A three-helix minibinder against a bacterial DinB family protein

The starting design was a 63-residue minibinder that laid its first helix across a bacterial DinB family protein, while its third helix rested against a target loop. All structures and outcomes described here were computed, and none was measured.

Target sequence: MMDLKAIIAGFKRNGAAIEAAYEGVSTEGLRWKPNEKKWSLLEILCHLADEEKRDFRTRVRLTLEGAGDKWPPIDPEGWVTEFRYNEQDLAAVLTRFRDERAESLRWLRSLKKPDWEIAHEHPSLGRMRAGDLLASWAAHDLLHLKQIARTKAMLLAHDLKPFSARYADPSLGD

Starting binder: MTEEEELKENGREMVSRLLELGQFDYTERQIKVIDAYYVLIEKAKTNEEFREIYQEFLKEINK

Co-folded model of the target and the binder:
Amino acid sequence: MMDLKAIIAGFKRNGAAIEAAYEGVSTEGLRWKPNEKKWSLLEILCHLADEEKRDFRTRVRLTLEGAGDKWPPIDPEGWVTEFRYNEQDLAAVLTRFRDERAESLRWLRSLKKPDWEIAHEHPSLGRMRAGDLLASWAAHDLLHLKQIARTKAMLLAHDLKPFSARYADPSLGD
Amino acid sequence: MTEEEELKENGREMVSRLLELGQFDYTERQIKVIDAYYVLIEKAKTNEEFREIYQEFLKEINK
């Protein structure tokens, strides 16, 4: 059974946690990349802001509507370069994420007896129920919160050299 | 949009999703699985091939 009220409460809490994670991060720290393949803190936030509307909210809505409409395409990795995520302004991105999350909550609260079993047949991913997408959306917050926390730990370890954070986690040592 | 254009768009999305997964903490083995399946997705030519590759990926990533 989908407990939509609990999911909405989680989105609110996790959205607040995401925003709070950016307090006090320096301009250089925001753009710092752990290596060439990993996102910066700023890129993670841009990704969250774009995924909110362009992926999760849209795809849950279209699936619940049941019209069989093709999902608009997404390109999470490509958007990082296309939209120059690591060059964006933090305050603007925080505002965009906050506003998109608020719209998501408003929309979810407006739903009247949604049928979470309605499914979309994706050509590559197969059958995806609206409830599967909602669960994935809720998990996505937590997975990126973990990523944000790890990235901040790596940034702290980088910035505090020659002191080491190895006592907290050997992988942060050098 | 033509069928060929839709297949290419779907392939790009699948590659992009695999690259996003690479942002998370996976083991060295899982990273190698992600990298290998990225290559397979780039070569696929039909939705049936994409689906088969994705199902095998799910099996391999969870080992």

Along the first helix, the binder's Glu9 and Glu13 paired with the target's Lys70 and Arg59, and the binder's Glu20 and Gln23 made hydrogen bonds farther on. Phe24, just past that helix, covered the target's Leu143 and His144. The third helix met the target loop from His122 to Leu125. Each round mutated the best binder so far, called the incumbent.

Round 1 tried R51I in the third helix, where Arg51 hydrogen-bonded to the backbone of the target's His122 and Pro123 and lay against Ser124. When it was introduced, predicted binding was essentially unchanged, and the incumbent stayed. Isoleucine rested on Pro123 and Ser124, so nonpolar contact may have made up for the lost bonds.

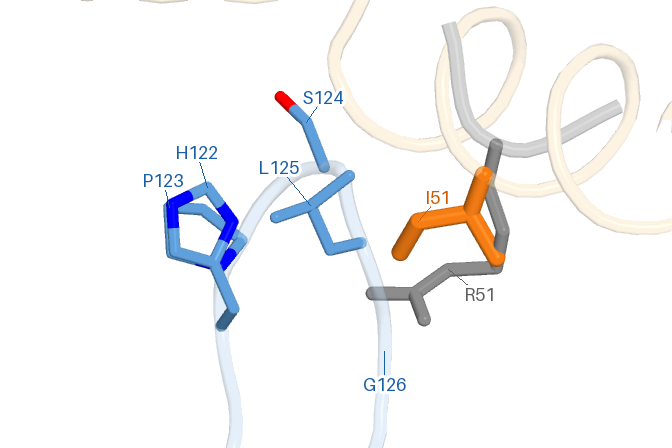
R51I beside target residues His122 to Gly126, with the old side chain gray, the new one orange and the target's residues blue. Only one of the repeated predictions is pictured each time, with dashes for its possible hydrogen bonds; the text goes by what most predictions agree on, which may be fewer bonds.

Round 2 combined E9D, N10V, E20H and F24L. Besides the contacts of Glu9 and Phe24, these involved Asn10's hydrogen bond to the target's Ser124 and Glu20's to His47 and His140. With them, the binder was predicted to grip about as well, and they were not kept. His20 bonded to the target's His47 and His144 and touched Trp39, but the Lys70 salt bridge, the Ser124 bond, position 24's contact with His144 and Gln23's bond to Gln147 disappeared. Gains and losses may have cancelled.

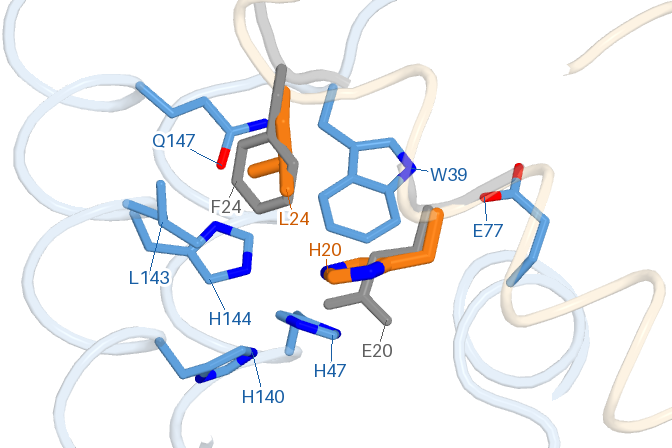
E20H and F24L near the target's Trp39, His47, Leu143 and His144.

Round 3 made Y54N, replacing a third-helix ring that lay against the target's Leu125. Modelled binding was compromised. Asparagine only grazed Ser124, and the binder's Glu9, Asn10 and Met14 lost contacts too, suggesting that the ring helped seat both helices.

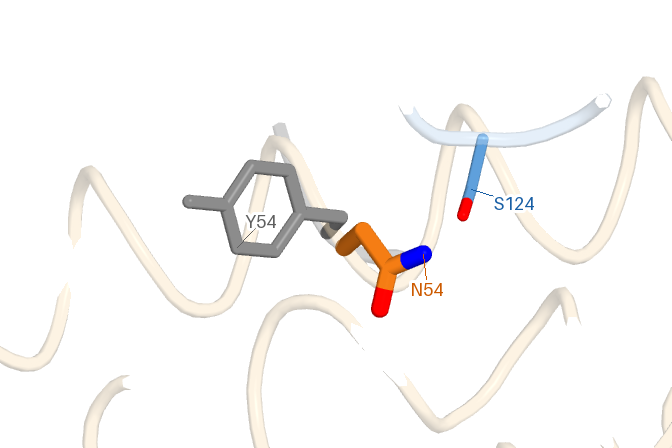
Y54N near the target's Ser124, with the old binder laid onto the new pose.

Round 4 tested E13H, where the glutamate paired with the target's Arg59 and touched Ile74. Predicted affinity fell far below the incumbent's, and the binder could not be placed reliably. A largely neutral histidine presumably could not replace the salt bridge.

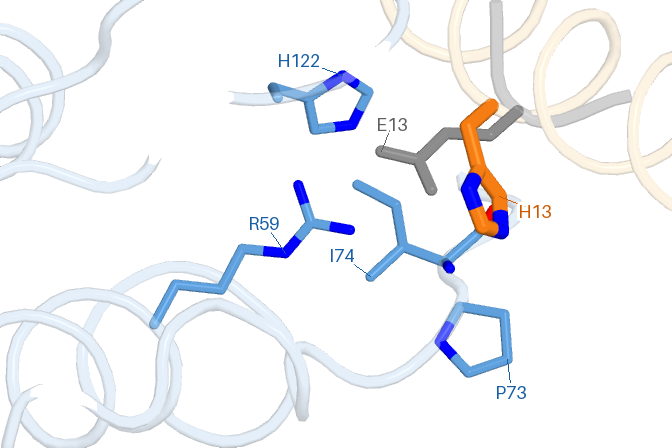
E13H among the target's Arg59, Pro73, Ile74 and His122.

Round 5 joined E20S, Q23N, F24Q and N47A. Alongside Glu20 and Phe24, it changed Gln23, which bonded to the target's Gln147 and the backbone of Lys37 and Trp39, and Asn47, which touched Pro123. With these in place, the model suggested weaker binding and left the pose uncertain. Shorter or more polar side chains may have loosened this end of the interface, though no single mutation could be blamed.

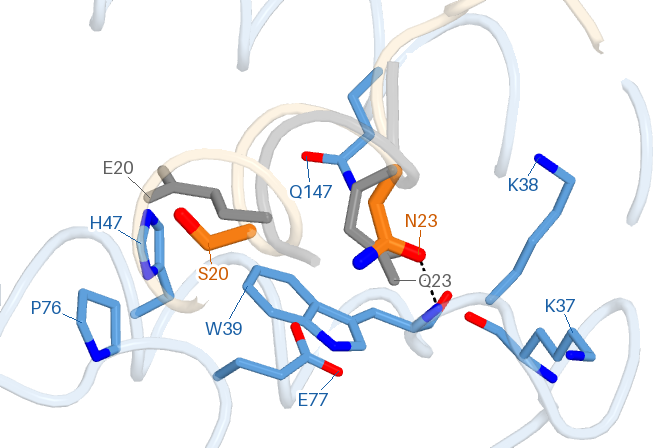
E20S and Q23N near the target's Lys37, Trp39, His47 and Gln147.

Round 6 made Q23L alone, exchanging the amide that made those bonds and lay against the target's Lys38 and Trp39. When leucine was introduced, predicted binding weakened and no dependable pose emerged. Leucine has similar bulk but no side-chain hydrogen bonds, which pointed to the amide as the useful feature.

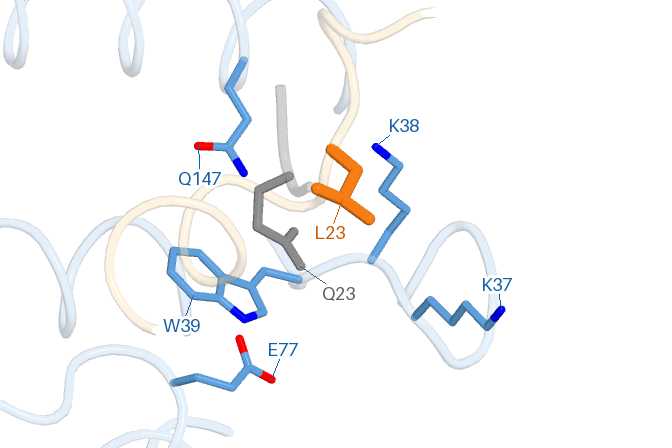
Q23L near the target's Lys37, Trp39 and Gln147, with the variant laid onto the earlier pose.

Round 7 isolated F24Q, at the ring covering the target's Leu143 and His144. With it, the binder was expected to grip less well, and its placement was unclear. A flexible, polar glutamine was probably a poor substitute for a broad nonpolar face.

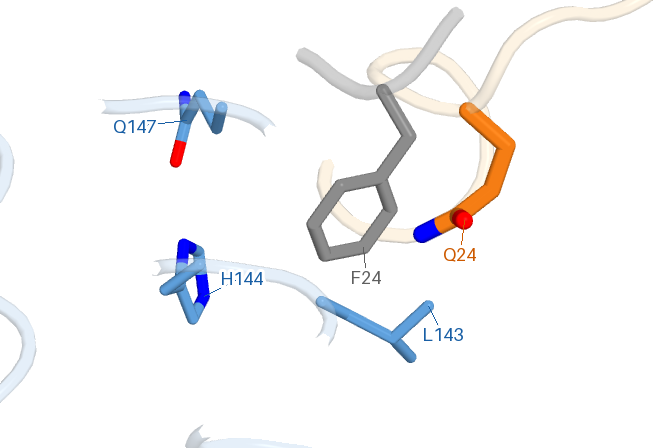
F24Q beside the target's Leu143, His144 and Gln147.

Round 8 brought E13Y, M14Q, R17F and Q23H to the first helix. Glu13 and Gln23 held the bonds already described, Met14 touched the target's Ser124, and Arg17 sat near the like-charged Arg59. Modelled binding was severely compromised, with no trustworthy pose. Any relief of repulsion was probably outweighed by replacing both Glu13 and Gln23.

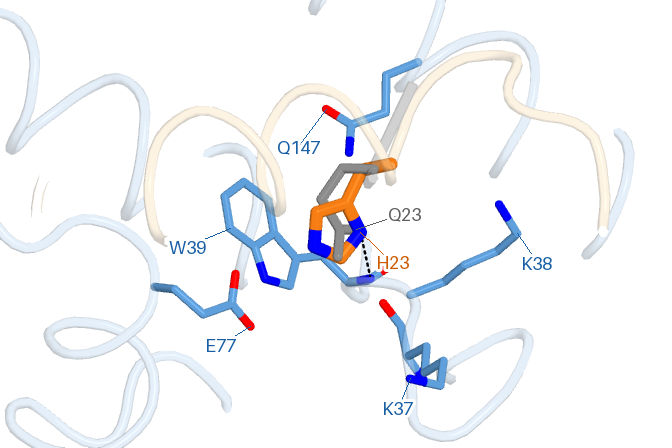
Q23H near the target's Lys37, Lys38, Trp39 and Gln147.

Round 9 tried E13R, reversing the charge that faced the target's Arg59. Predicted affinity declined, again without a settled pose. Repulsion could not be the whole explanation, since histidine had fared worse still. What the replacements shared was the loss of the carboxylate.

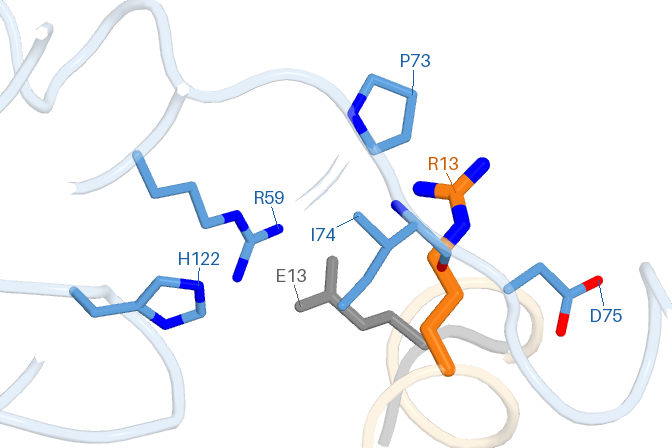
E13R near the target's Arg59, Ile74 and Asp75.

Round 10 made A36K in the second helix, where alanine had no lasting contact with the target. With lysine in place, the model suggested better binding, and this design became the incumbent. Lys36 also stayed clear of the target, while Glu13 gained a bond to the backbone of the target's Ile74 and Asn10 lost its bond to Ser124. The effect was presumably indirect.

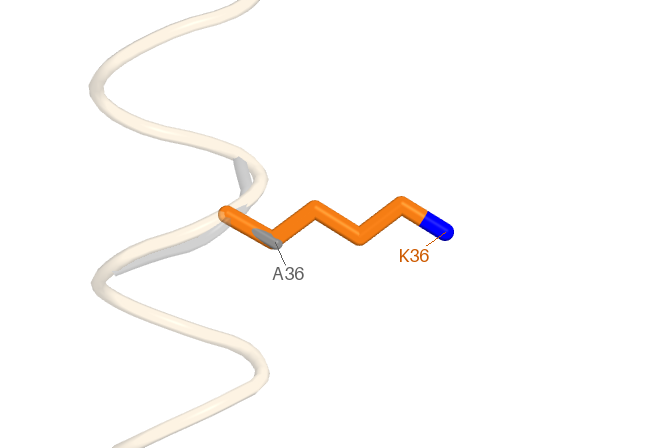
A36K, with no target residue close enough to be drawn.

Round 11 tested L18F, at a first-helix position off the interface. When it was introduced, predicted binding improved, and it was carried forward with A36K. Phe18 made no persistent target contact, and backbone bonds to the target's Ile74 and Lys38 were lost. The contacts did not explain the gain, though the ring may have filled the binder's own fold better.

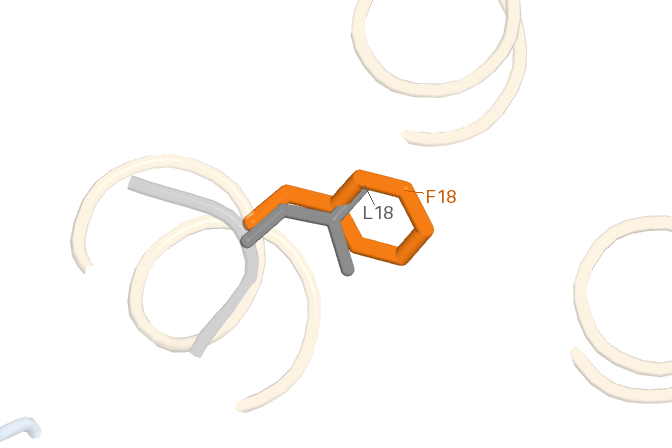
L18F, with no target residue near enough to appear.

Round 12 combined E6S, E20R, F50V and Y54F. Glu6 touched the target's Lys70, Phe50 its Ser124 and Tyr54 its Leu125, while Glu20 now lay against Trp39 and Pro76 and bonded to His47. With this set, the predicted grip was far worse. The pose shifted, pairing the binder's Arg20 with the target's Glu77 and its Arg17 with Glu51 and Asp55. Phe54 still met Leu125, but Ser6 lost contact and Val50 only brushed Ser124. The new salt bridges apparently could not repay the disturbed fit.

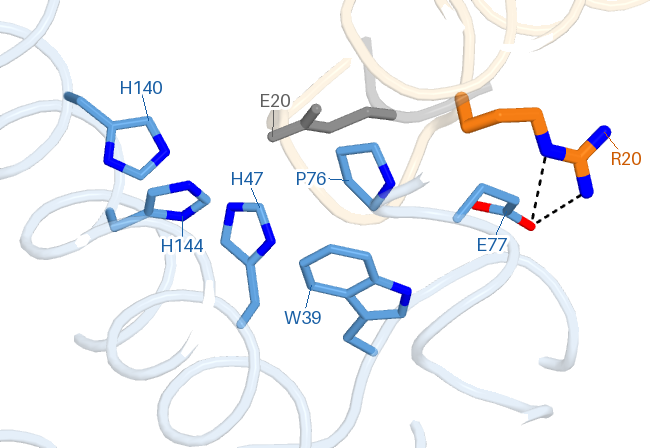
E20R near the target's Trp39, His47, Pro76 and Glu77.

Round 13 made I31L, at a second-helix residue with no regular target contact. Modelled binding suffered. Leucine likewise stayed off the target, so the contacts offered no reason, although different branching might have altered the binder's internal packing.

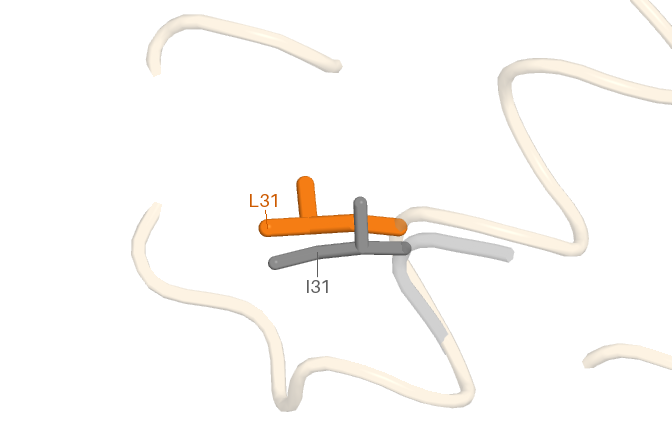
I31L, with no target residue within drawing distance.

Round 14 tried Y54W, enlarging the ring against the target's Leu125. Predicted affinity fell below the incumbent's, although tryptophan kept that contact and the binder's Glu20 regained its bond to His140. The contacts left this unexplained, but together with Y54N it suggested a preference for a ring of tyrosine's size.

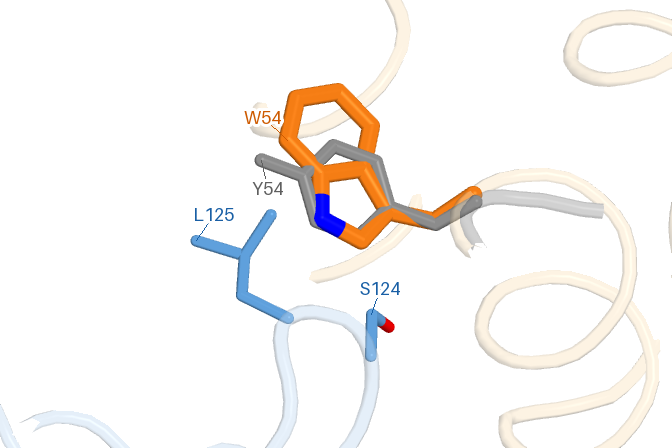
Y54W beside the target's Ser124 and Leu125.

Round 15 joined E20Q, G22S, R51K and E56D. Glu20 bonded to the target's His47 but lay near its acidic Glu51, Gly22 made a backbone bond to Lys38, Arg51 engaged His122 and Ser124, and Glu56 was off the interface. With these in place, the model suggested stronger binding, and all four entered the incumbent. Gln20 stayed against Trp39 and Pro76, shedding both the His47 bond and the like-charge pairing. Ser22 kept the Lys38 bond, and Asp56 remained clear. Lys51 bonded backbone to backbone with Ser124 and touched Gly126, while the binder's Gln55 gained a bond to the Leu125 backbone. Less repulsion and a closer fit to the loop were both plausible causes, but neither was isolated.

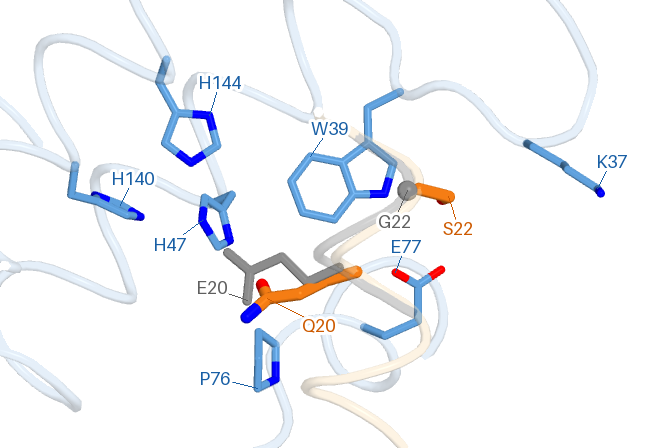
E20Q and G22S near the target's Lys37, Trp39, His47 and Pro76.

Round 16 combined M14N, Q23F, F24Q and N47K. Met14 lay against the target's Ser124 and Leu125, Asn47 touched Pro123, and Gln23 and Phe24 held their usual partners. When these were introduced, predicted binding weakened greatly and the pose became unreliable. Losing both the amide at 23 and the ring at 24 probably contributed, as each had been costly alone.

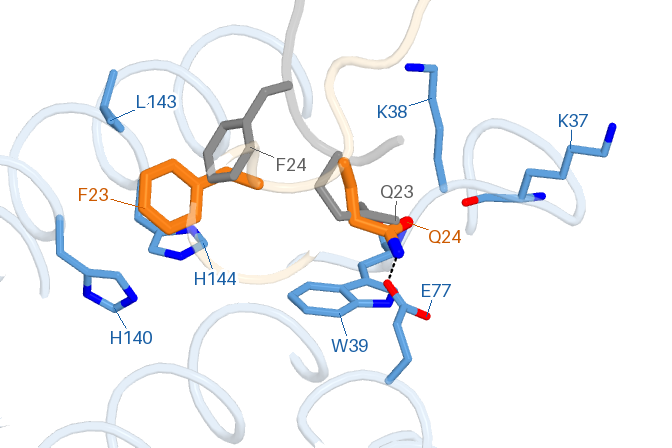
Q23F and F24Q near the target's Lys37, Trp39, Leu143 and His144.

Round 17 made E9M, where glutamate paired with the target's Lys70 and touched Pro73. With it, the computed grip was about the same, and the incumbent stayed. Methionine kept only the proline contact, as aspartate had in round 2, suggesting that this salt bridge contributed little.

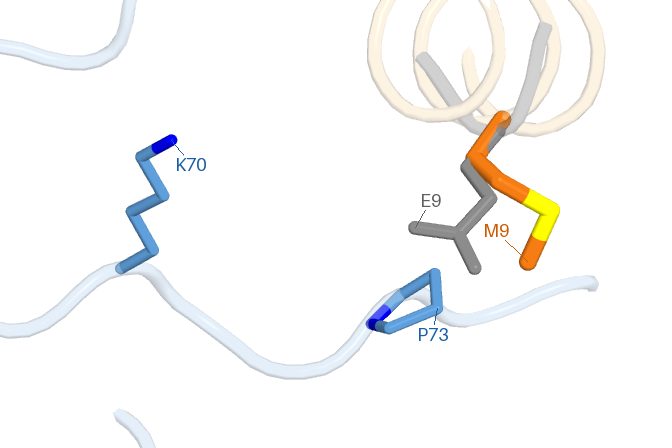
E9M beside the target's Lys70 and Pro73.

Round 18 tested F24L alone, at the ring over the target's Leu143 and His144. Modelled binding was compromised. Leucine only skimmed Lys38 and Leu143, so nonpolar character without the ring's reach seemed insufficient. In round 2, accompanying mutations may have masked this cost.

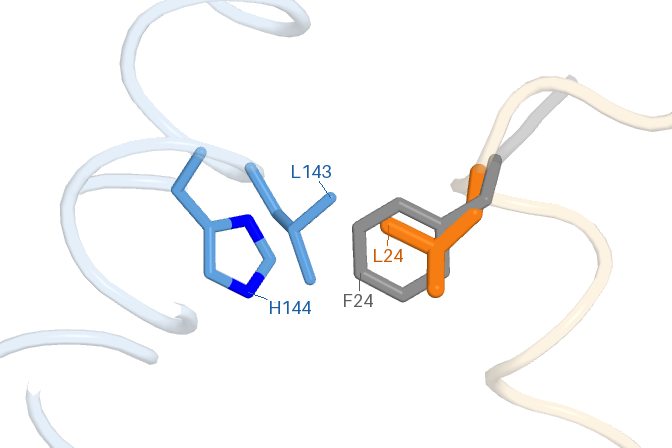
F24L beside the target's Leu143 and His144.

The best design overall came from round 15 and carried L18F, E20Q, G22S, A36K, R51K and E56D. It was predicted to bind far better than the starting design, with a confidently modelled interface.

Final binder: MTEEEELKENGREMVSRFLQLSQFDYTERQIKVIDKYYVLIEKAKTNEEFKEIYQDFLKEINK

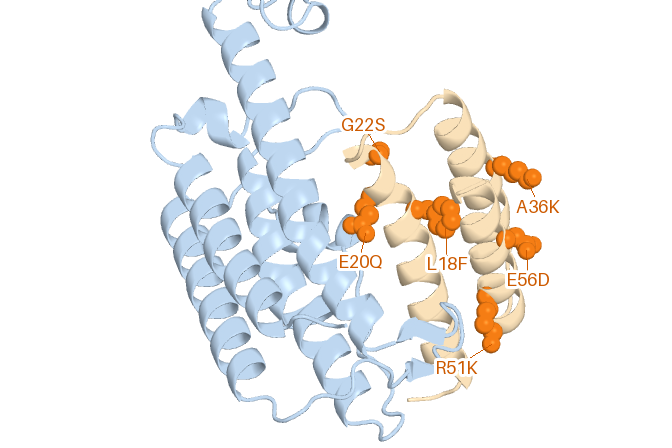
The final complex, with the target pale blue, the binder pale orange and side chains that differ from the start as orange spheres.

The predictions favored a binder with a carboxylate at 13 facing the target's Arg59, glutamine at 23 bonding to Gln147 and the backbone of Lys37 and Trp39, phenylalanine at 24 over Leu143 and His144, and tyrosine at 54 against Leu125. Binder positions 9 and 51 were more forgiving. Neutral glutamine at 20 and lysine at 51 were favored as part of a group, while Phe18 and Lys36 helped from outside the interface. The predictions argued against removing the charge at 13 or the amide at 23, replacing the ring at 24, markedly shrinking or enlarging the one at 54, and assuming that a conservative change away from the target, such as I31L, would be harmless.